Engineer: The target is the acyl carrier protein from Streptomyces sp. ET3-23: MTGKHQVAQTIHEILTGPLDIAPECIRPETRLPDLGLDSLAYVELAVLISSAFGVEIDDEELRDVSVEQLTELVEQRRATA

The starting nanobody, numbered sequentially rather than by an antibody scheme, is: QVQLQQSGGGLVQAGGSLRLSCAASGRTSDIKYVGWFRQAPGKEREFVGGIYLTVNITTYADSVRGRFTISRDDAKATVYLQMNSLKPEDTAVYYCATRARGGSGPLRFNPDIWGQGTQVTVSS

Analyst: All structures and effects on binding discussed here are computed, with nothing measured experimentally.

Engineer: The first variant combines Y52N, G103W and G105N. In the binder's CDR2, Y52 packs on target P18 and L48 and hydrogen-bonds to E44. In CDR3, G103 grazes target D20, and G105's backbone hydrogen-bonds to it.

Analyst: It scores far below the starting design, which remains our template. No reliable pose emerges. Asparagine probably cannot span tyrosine's contacts, though replacing either glycine could also hurt.

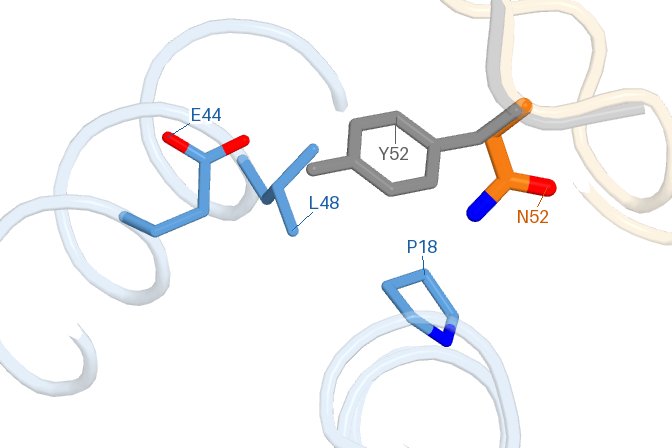
Y52N overlaid on the template's pose near P18, E44 and L48, with the old side chain gray, the new orange and target residues blue. Throughout, dashed lines are the polar contacts of just the one model drawn; some don't hold up in repeat predictions, and the text doesn't count them.

Engineer: What about T59R with G105A? T59, in CDR2, only brushes target E44 and V47, while G105 bonds to D20.

Analyst: Predicted binding is far weaker, and the placement is uncertain. Arginine may be too long here, or even alanine's methyl may disturb the CDR3 loop.

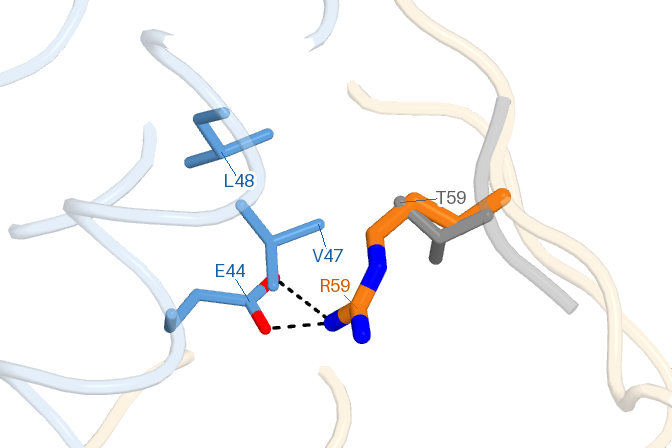
T59R beside target E44, V47 and L48.

Engineer: And G103R with R108M? G103 skims D20, and R108, also in CDR3, forms a salt bridge with target E44.

Analyst: This scores above the template and replaces it. M108 packs on E44 and makes a backbone hydrogen bond to it, while R103 has no steady partner. Binder I57, T59 and P106 gain packing on target I14, V47 and L40 respectively. R99 and G105 lose their bonds to D20, and P106 leaves L19. The added packing may outweigh these losses, but neither edit is isolated.

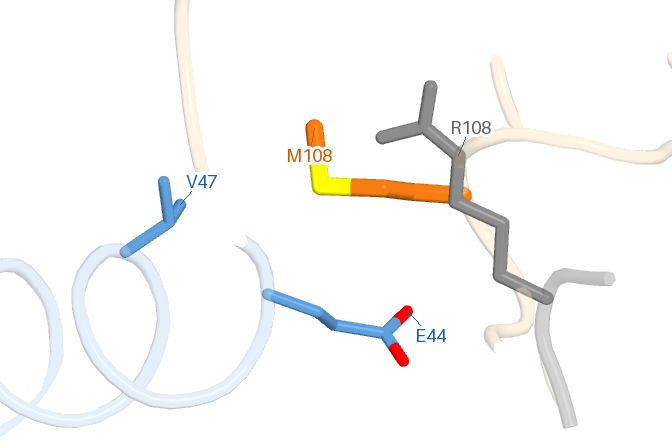
R108M beside target E44 and V47.

Engineer: Next come Y52I and F109K. Y52 touches target P18, E44 and L48, and CDR3's F109 rests on L40, V43 and E44.

Analyst: The pair is predicted to bind much more weakly, with no dependable pose. Isoleucine lacks tyrosine's hydroxyl, and lysine brings charge to a largely nonpolar patch, so either could be responsible.

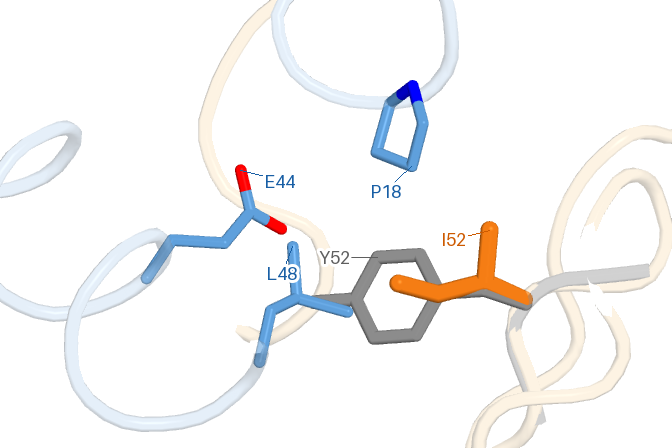
Y52I overlaid on the template's pose near target P18, E44 and L48.

Engineer: How about Y52M with I57R? Beside Y52's site, CDR2's I57 packs on target I14, L48 and A52.

Analyst: That falls far below the template and finds no settled position. Methionine cannot replicate tyrosine's bond to E44, and arginine probably suits I57's hydrophobic surroundings poorly.

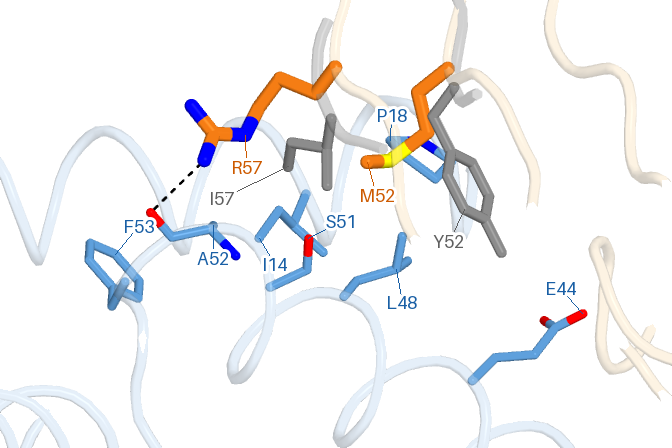
Y52M and I57R near target I14, P18, E44, L48 and A52.

Engineer: Consider T54S and P111L. CDR2's T54 grazes target P18, and CDR3's P111 has no consistent contact.

Analyst: Predicted binding is tighter, so both edits join the template. S54 brushes G17 and P18, and L111 stays clear of the target. The contacts don't explain the gain, although removing proline might relax the loop.

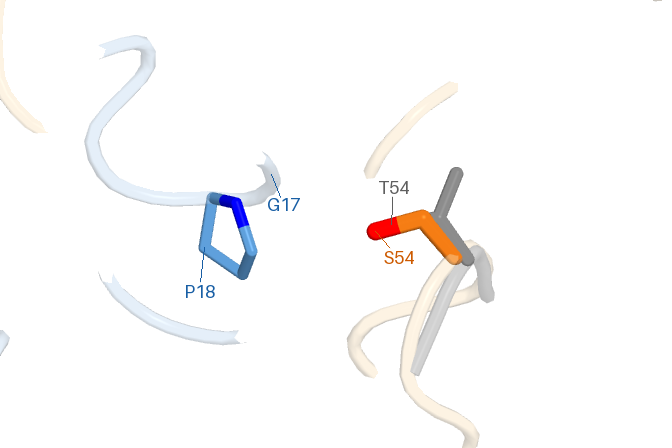
T54S beside target G17 and P18.

Engineer: What of L53F and N56D? Neither CDR2 residue steadily touches the target.

Analyst: The variant scores about level with the template, which stays. Neither new side chain engages the target, plausibly explaining the indifference.

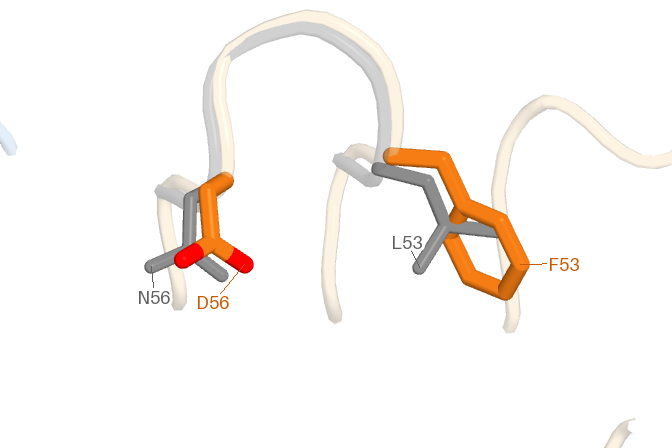
L53F and N56D, with no target residue close enough to draw.

Engineer: Now Y52K, T58N and L107T. Y52 holds its usual site, and T58 brushes target S51. CDR3's L107 packs on P18 and makes a backbone hydrogen bond to E44.

Analyst: Together they score far lower, leaving the pose unresolved. Lysine could pair with E44 in principle, but it lacks a ring to cover P18 and L48. Threonine also offers P18 less nonpolar surface than leucine.

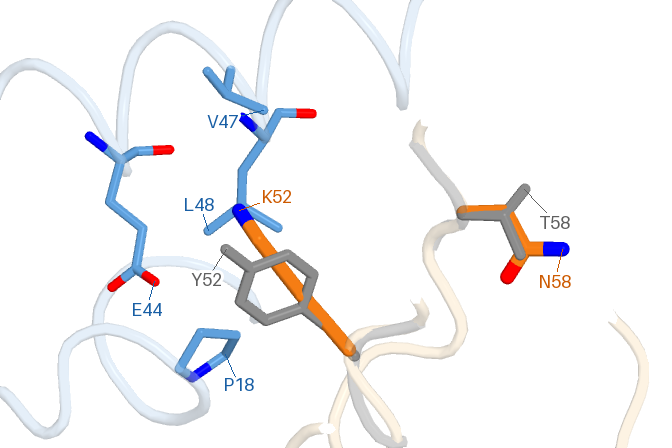
Y52K and T58N overlaid on the template's pose near target P18, E44, V47 and L48.

Engineer: And T59M with L107V? T59 now packs on target V47, and L107 on P18.

Analyst: These are predicted to bind far more weakly. M59 still meets V47, V107 keeps the backbone bond to E44, and F109 gains packing on E44. However, position 107 no longer packs on P18. Valine's shorter reach is a likely cause, though methionine may contribute.

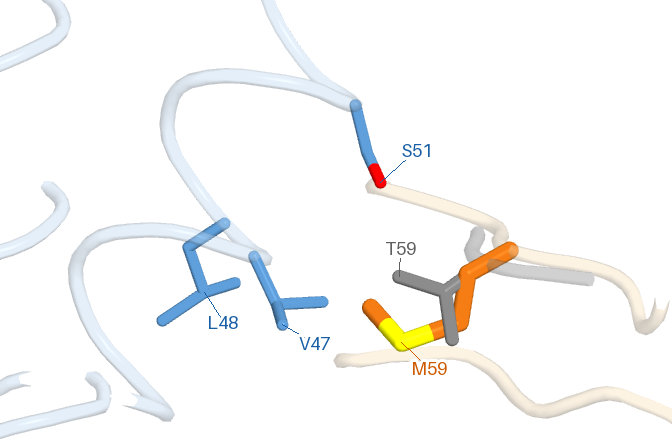
T59M beside target V47, L48 and S51.

Engineer: Suppose Y52N comes with F109S. Y52 covers target P18, E44 and L48, and F109 covers L40 and V43.

Analyst: The variant lands far below the template, without a trustworthy pose. Trading both rings for small polar groups presumably removes too much packing against the target's helices.

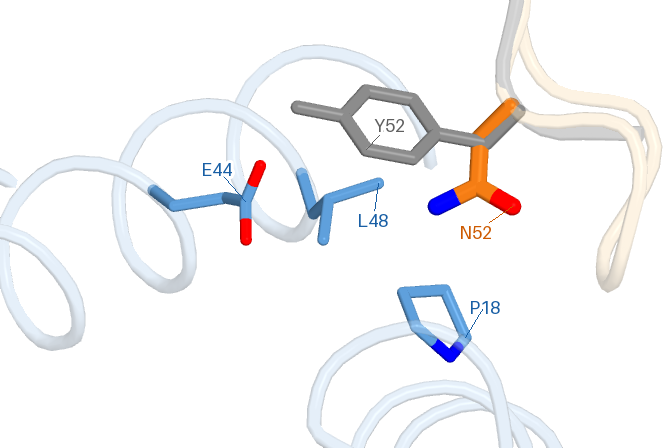
Y52N overlaid on the template's pose beside target P18, E44 and L48.

Engineer: What about Y52N, I57Y and T59S? The original residues together cover target I14, P18, E44, V47, L48 and A52.

Analyst: Predicted binding is much weaker, and the orientation is unclear. A tyrosine at 57 apparently cannot substitute for the one at 52, and serine lacks threonine's methyl for packing on V47.

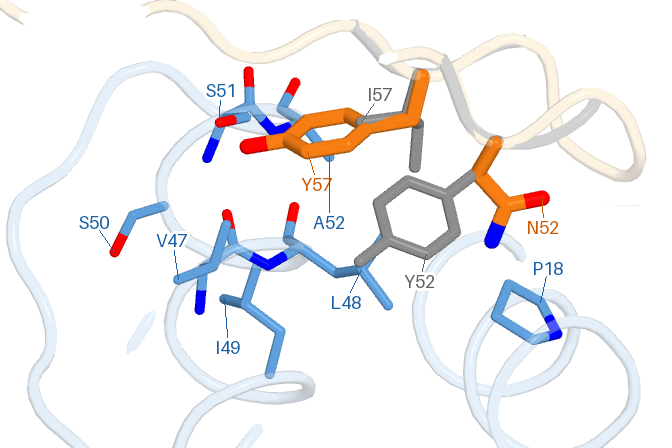
I57Y and Y52N overlaid on the template's pose near target P18, V47, L48 and A52.

Engineer: Take Y52L, S54L and T58I. Y52 bonds to target E44, S54 skims G17 and P18, and T58 skims S51.

Analyst: This also scores far below the template, with no convincing pose. Greater hydrophobicity seems not to replace tyrosine's shape and hydroxyl, although the other two edits could be crowding the interface.

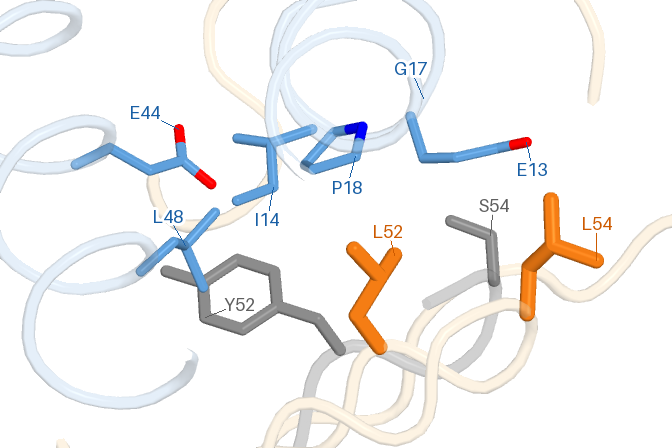
Y52L and S54L near target E13, G17, P18, E44 and L48.

Engineer: How do L53F, A100S and M108K fare? L53 and CDR3's A100 lack steady contacts, while M108 packs on and bonds to target E44.

Analyst: The variant is predicted to bind more tightly and becomes the template. K108 forms a salt bridge with E44, while F53 and S100 make no steady contact. R99's salt bridge and G105's backbone bond to D20 return, and binder V55 gains target I14. I57 loses I14, and P106 loses L40 and A41. Pairing both acidic residues with positive charges plausibly helps, though lysine is not tested alone.

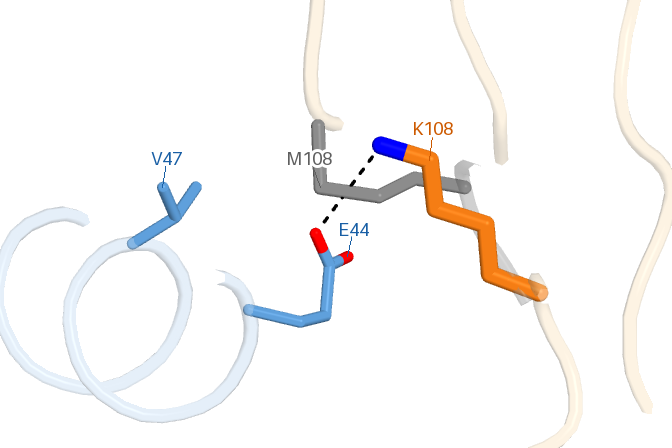
M108K beside target E44 and V47.

Engineer: Next, G105P with L107F. G105 bonds to target D20, and L107 both packs on P18 and shares a backbone-to-backbone hydrogen bond with it.

Analyst: They score far below the template, and no pose is well supported. Proline restricts the backbone and has no amide hydrogen to donate, while phenylalanine may be too bulky beside P18.

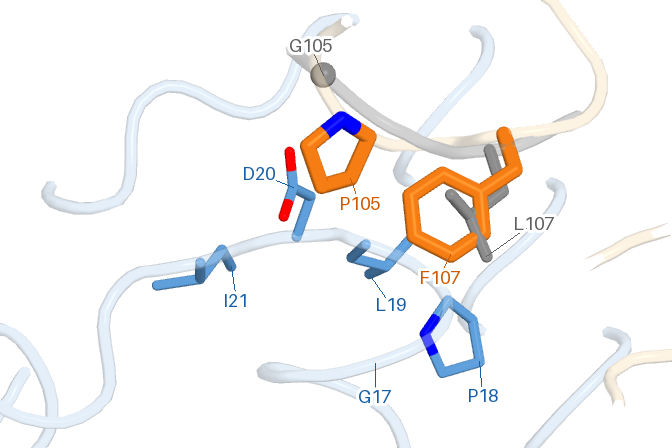
G105P and L107F overlaid on the template's pose near target P18, L19 and D20.

Engineer: And V55Y with G105L? CDR2's V55 nestles against target E13, I14 and P18, and G105 meets D20.

Analyst: Much weaker binding is predicted, with the placement in doubt. Both edits add considerable bulk where small residues sit close to the target, so crowding is plausible.

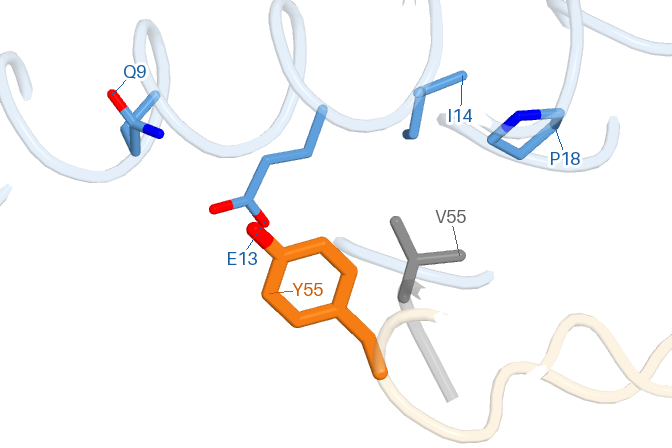
V55Y overlaid on the template's pose near target Q9, E13, I14 and P18.

Engineer: What about S54D, I57R and S104T? S54 brushes target G17 and P18, I57 packs on L48 and A52, and CDR3's S104 grazes D20.

Analyst: The set scores far lower and yields no clear pose. Arginine again puts charge on a hydrophobic patch, and aspartate might be repelled by target E13.

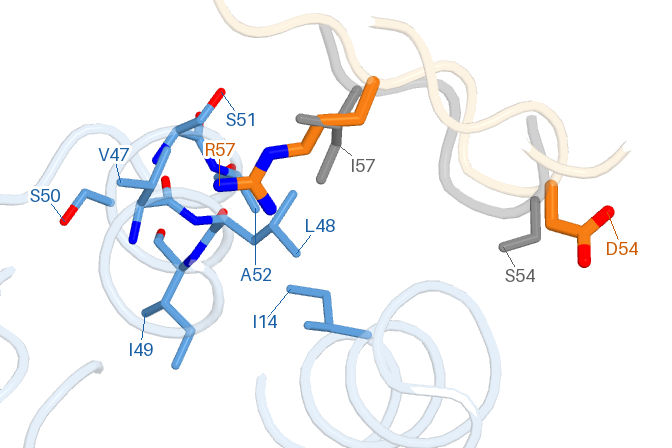
I57R and S54D overlaid on the template's pose near target I14, L48 and A52.

Engineer: Then G105A with F109P? G105 bonds to target D20, and F109 lies on L40 and E44.

Analyst: The pair is predicted to bind far more weakly, without a reliable arrangement. Proline removes the ring and constrains the loop. Since the earlier R108M variant scores well without G105's bond, glycine's size or flexibility may matter more than that bond.

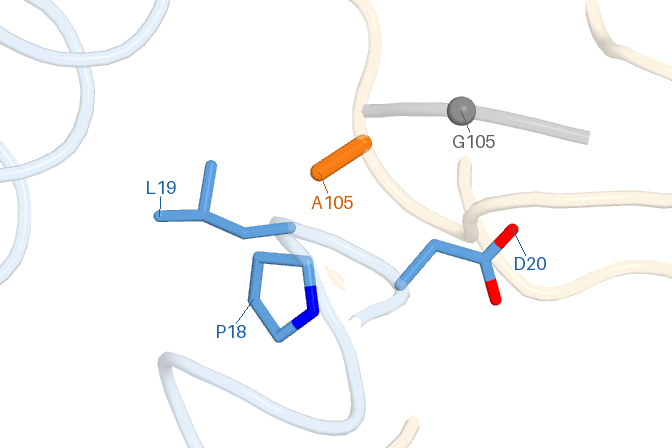
G105A overlaid on the template's pose near target P18, L19 and D20.

Engineer: Consider S54N and T59S. S54 lightly touches target G17 and P18, and T59 packs on V47.

Analyst: This scores below the template. N54 gains a hydrogen bond to target E13's backbone, and L107 adds packing on G17, but S59 only grazes V47. Losing threonine's methyl may cost more than the new contacts return.

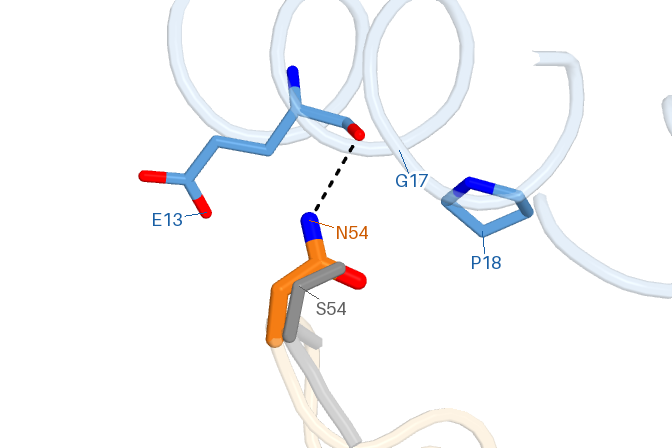
S54N beside target E13, G17 and P18.

Engineer: How about V55A, I57L and F109Y? V55 contacts target E13, I14 and P18, I57 contacts L48 and A52, and F109 contacts L40 and E44.

Analyst: Predicted binding is far weaker, and the pose is indeterminate. The edits look conservative, but shrinking one side chain, rebranching another and adding a hydroxyl to the third may together spoil a close fit.

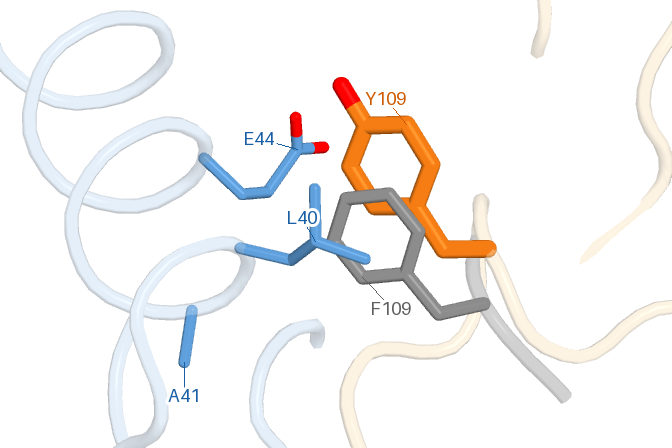
F109Y beside target L40, A41 and E44.

Engineer: Which design is best overall?

Analyst: The current template, which scores far above the start and has a confidently predicted interface. It carries L53F, T54S, A100S, G103R, R108K and P111L: QVQLQQSGGGLVQAGGSLRLSCAASGRTSDIKYVGWFRQAPGKEREFVGGIYFSVNITTYADSVRGRFTISRDDAKATVYLQMNSLKPEDTAVYYCATRSRGRSGPLKFNLDIWGQGTQVTVSS

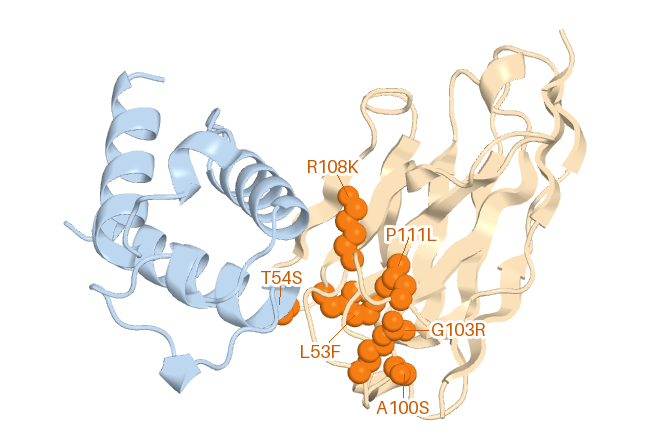
The final complex, with the target pale blue, the binder pale orange and side chains differing from the start as orange spheres.

Engineer: So what does this target want from a binder?

Analyst: The predictions favor close nonpolar packing alongside partners for its acidic residues. In CDR2, that means tyrosine at 52, covering target P18 and L48 while bonding to E44. Compact, branched side chains surround it: V55 on E13, I14 and P18, I57 on L48 and A52, and T59 on V47.

In CDR3, they favor glycine at 105 beside target D20, P106 on L19, leucine at 107 against P18, and phenylalanine at 109 on L40 and E44. R99 and K108 supply positive charges for D20 and E44, although methionine is also tolerated at 108.

They disfavor replacing Y52, G105 or F109, putting charge on the hydrophobic patches, and resizing 55 or 107. Every variant combines edits, so these preferences are inferred from patterns rather than established one residue at a time.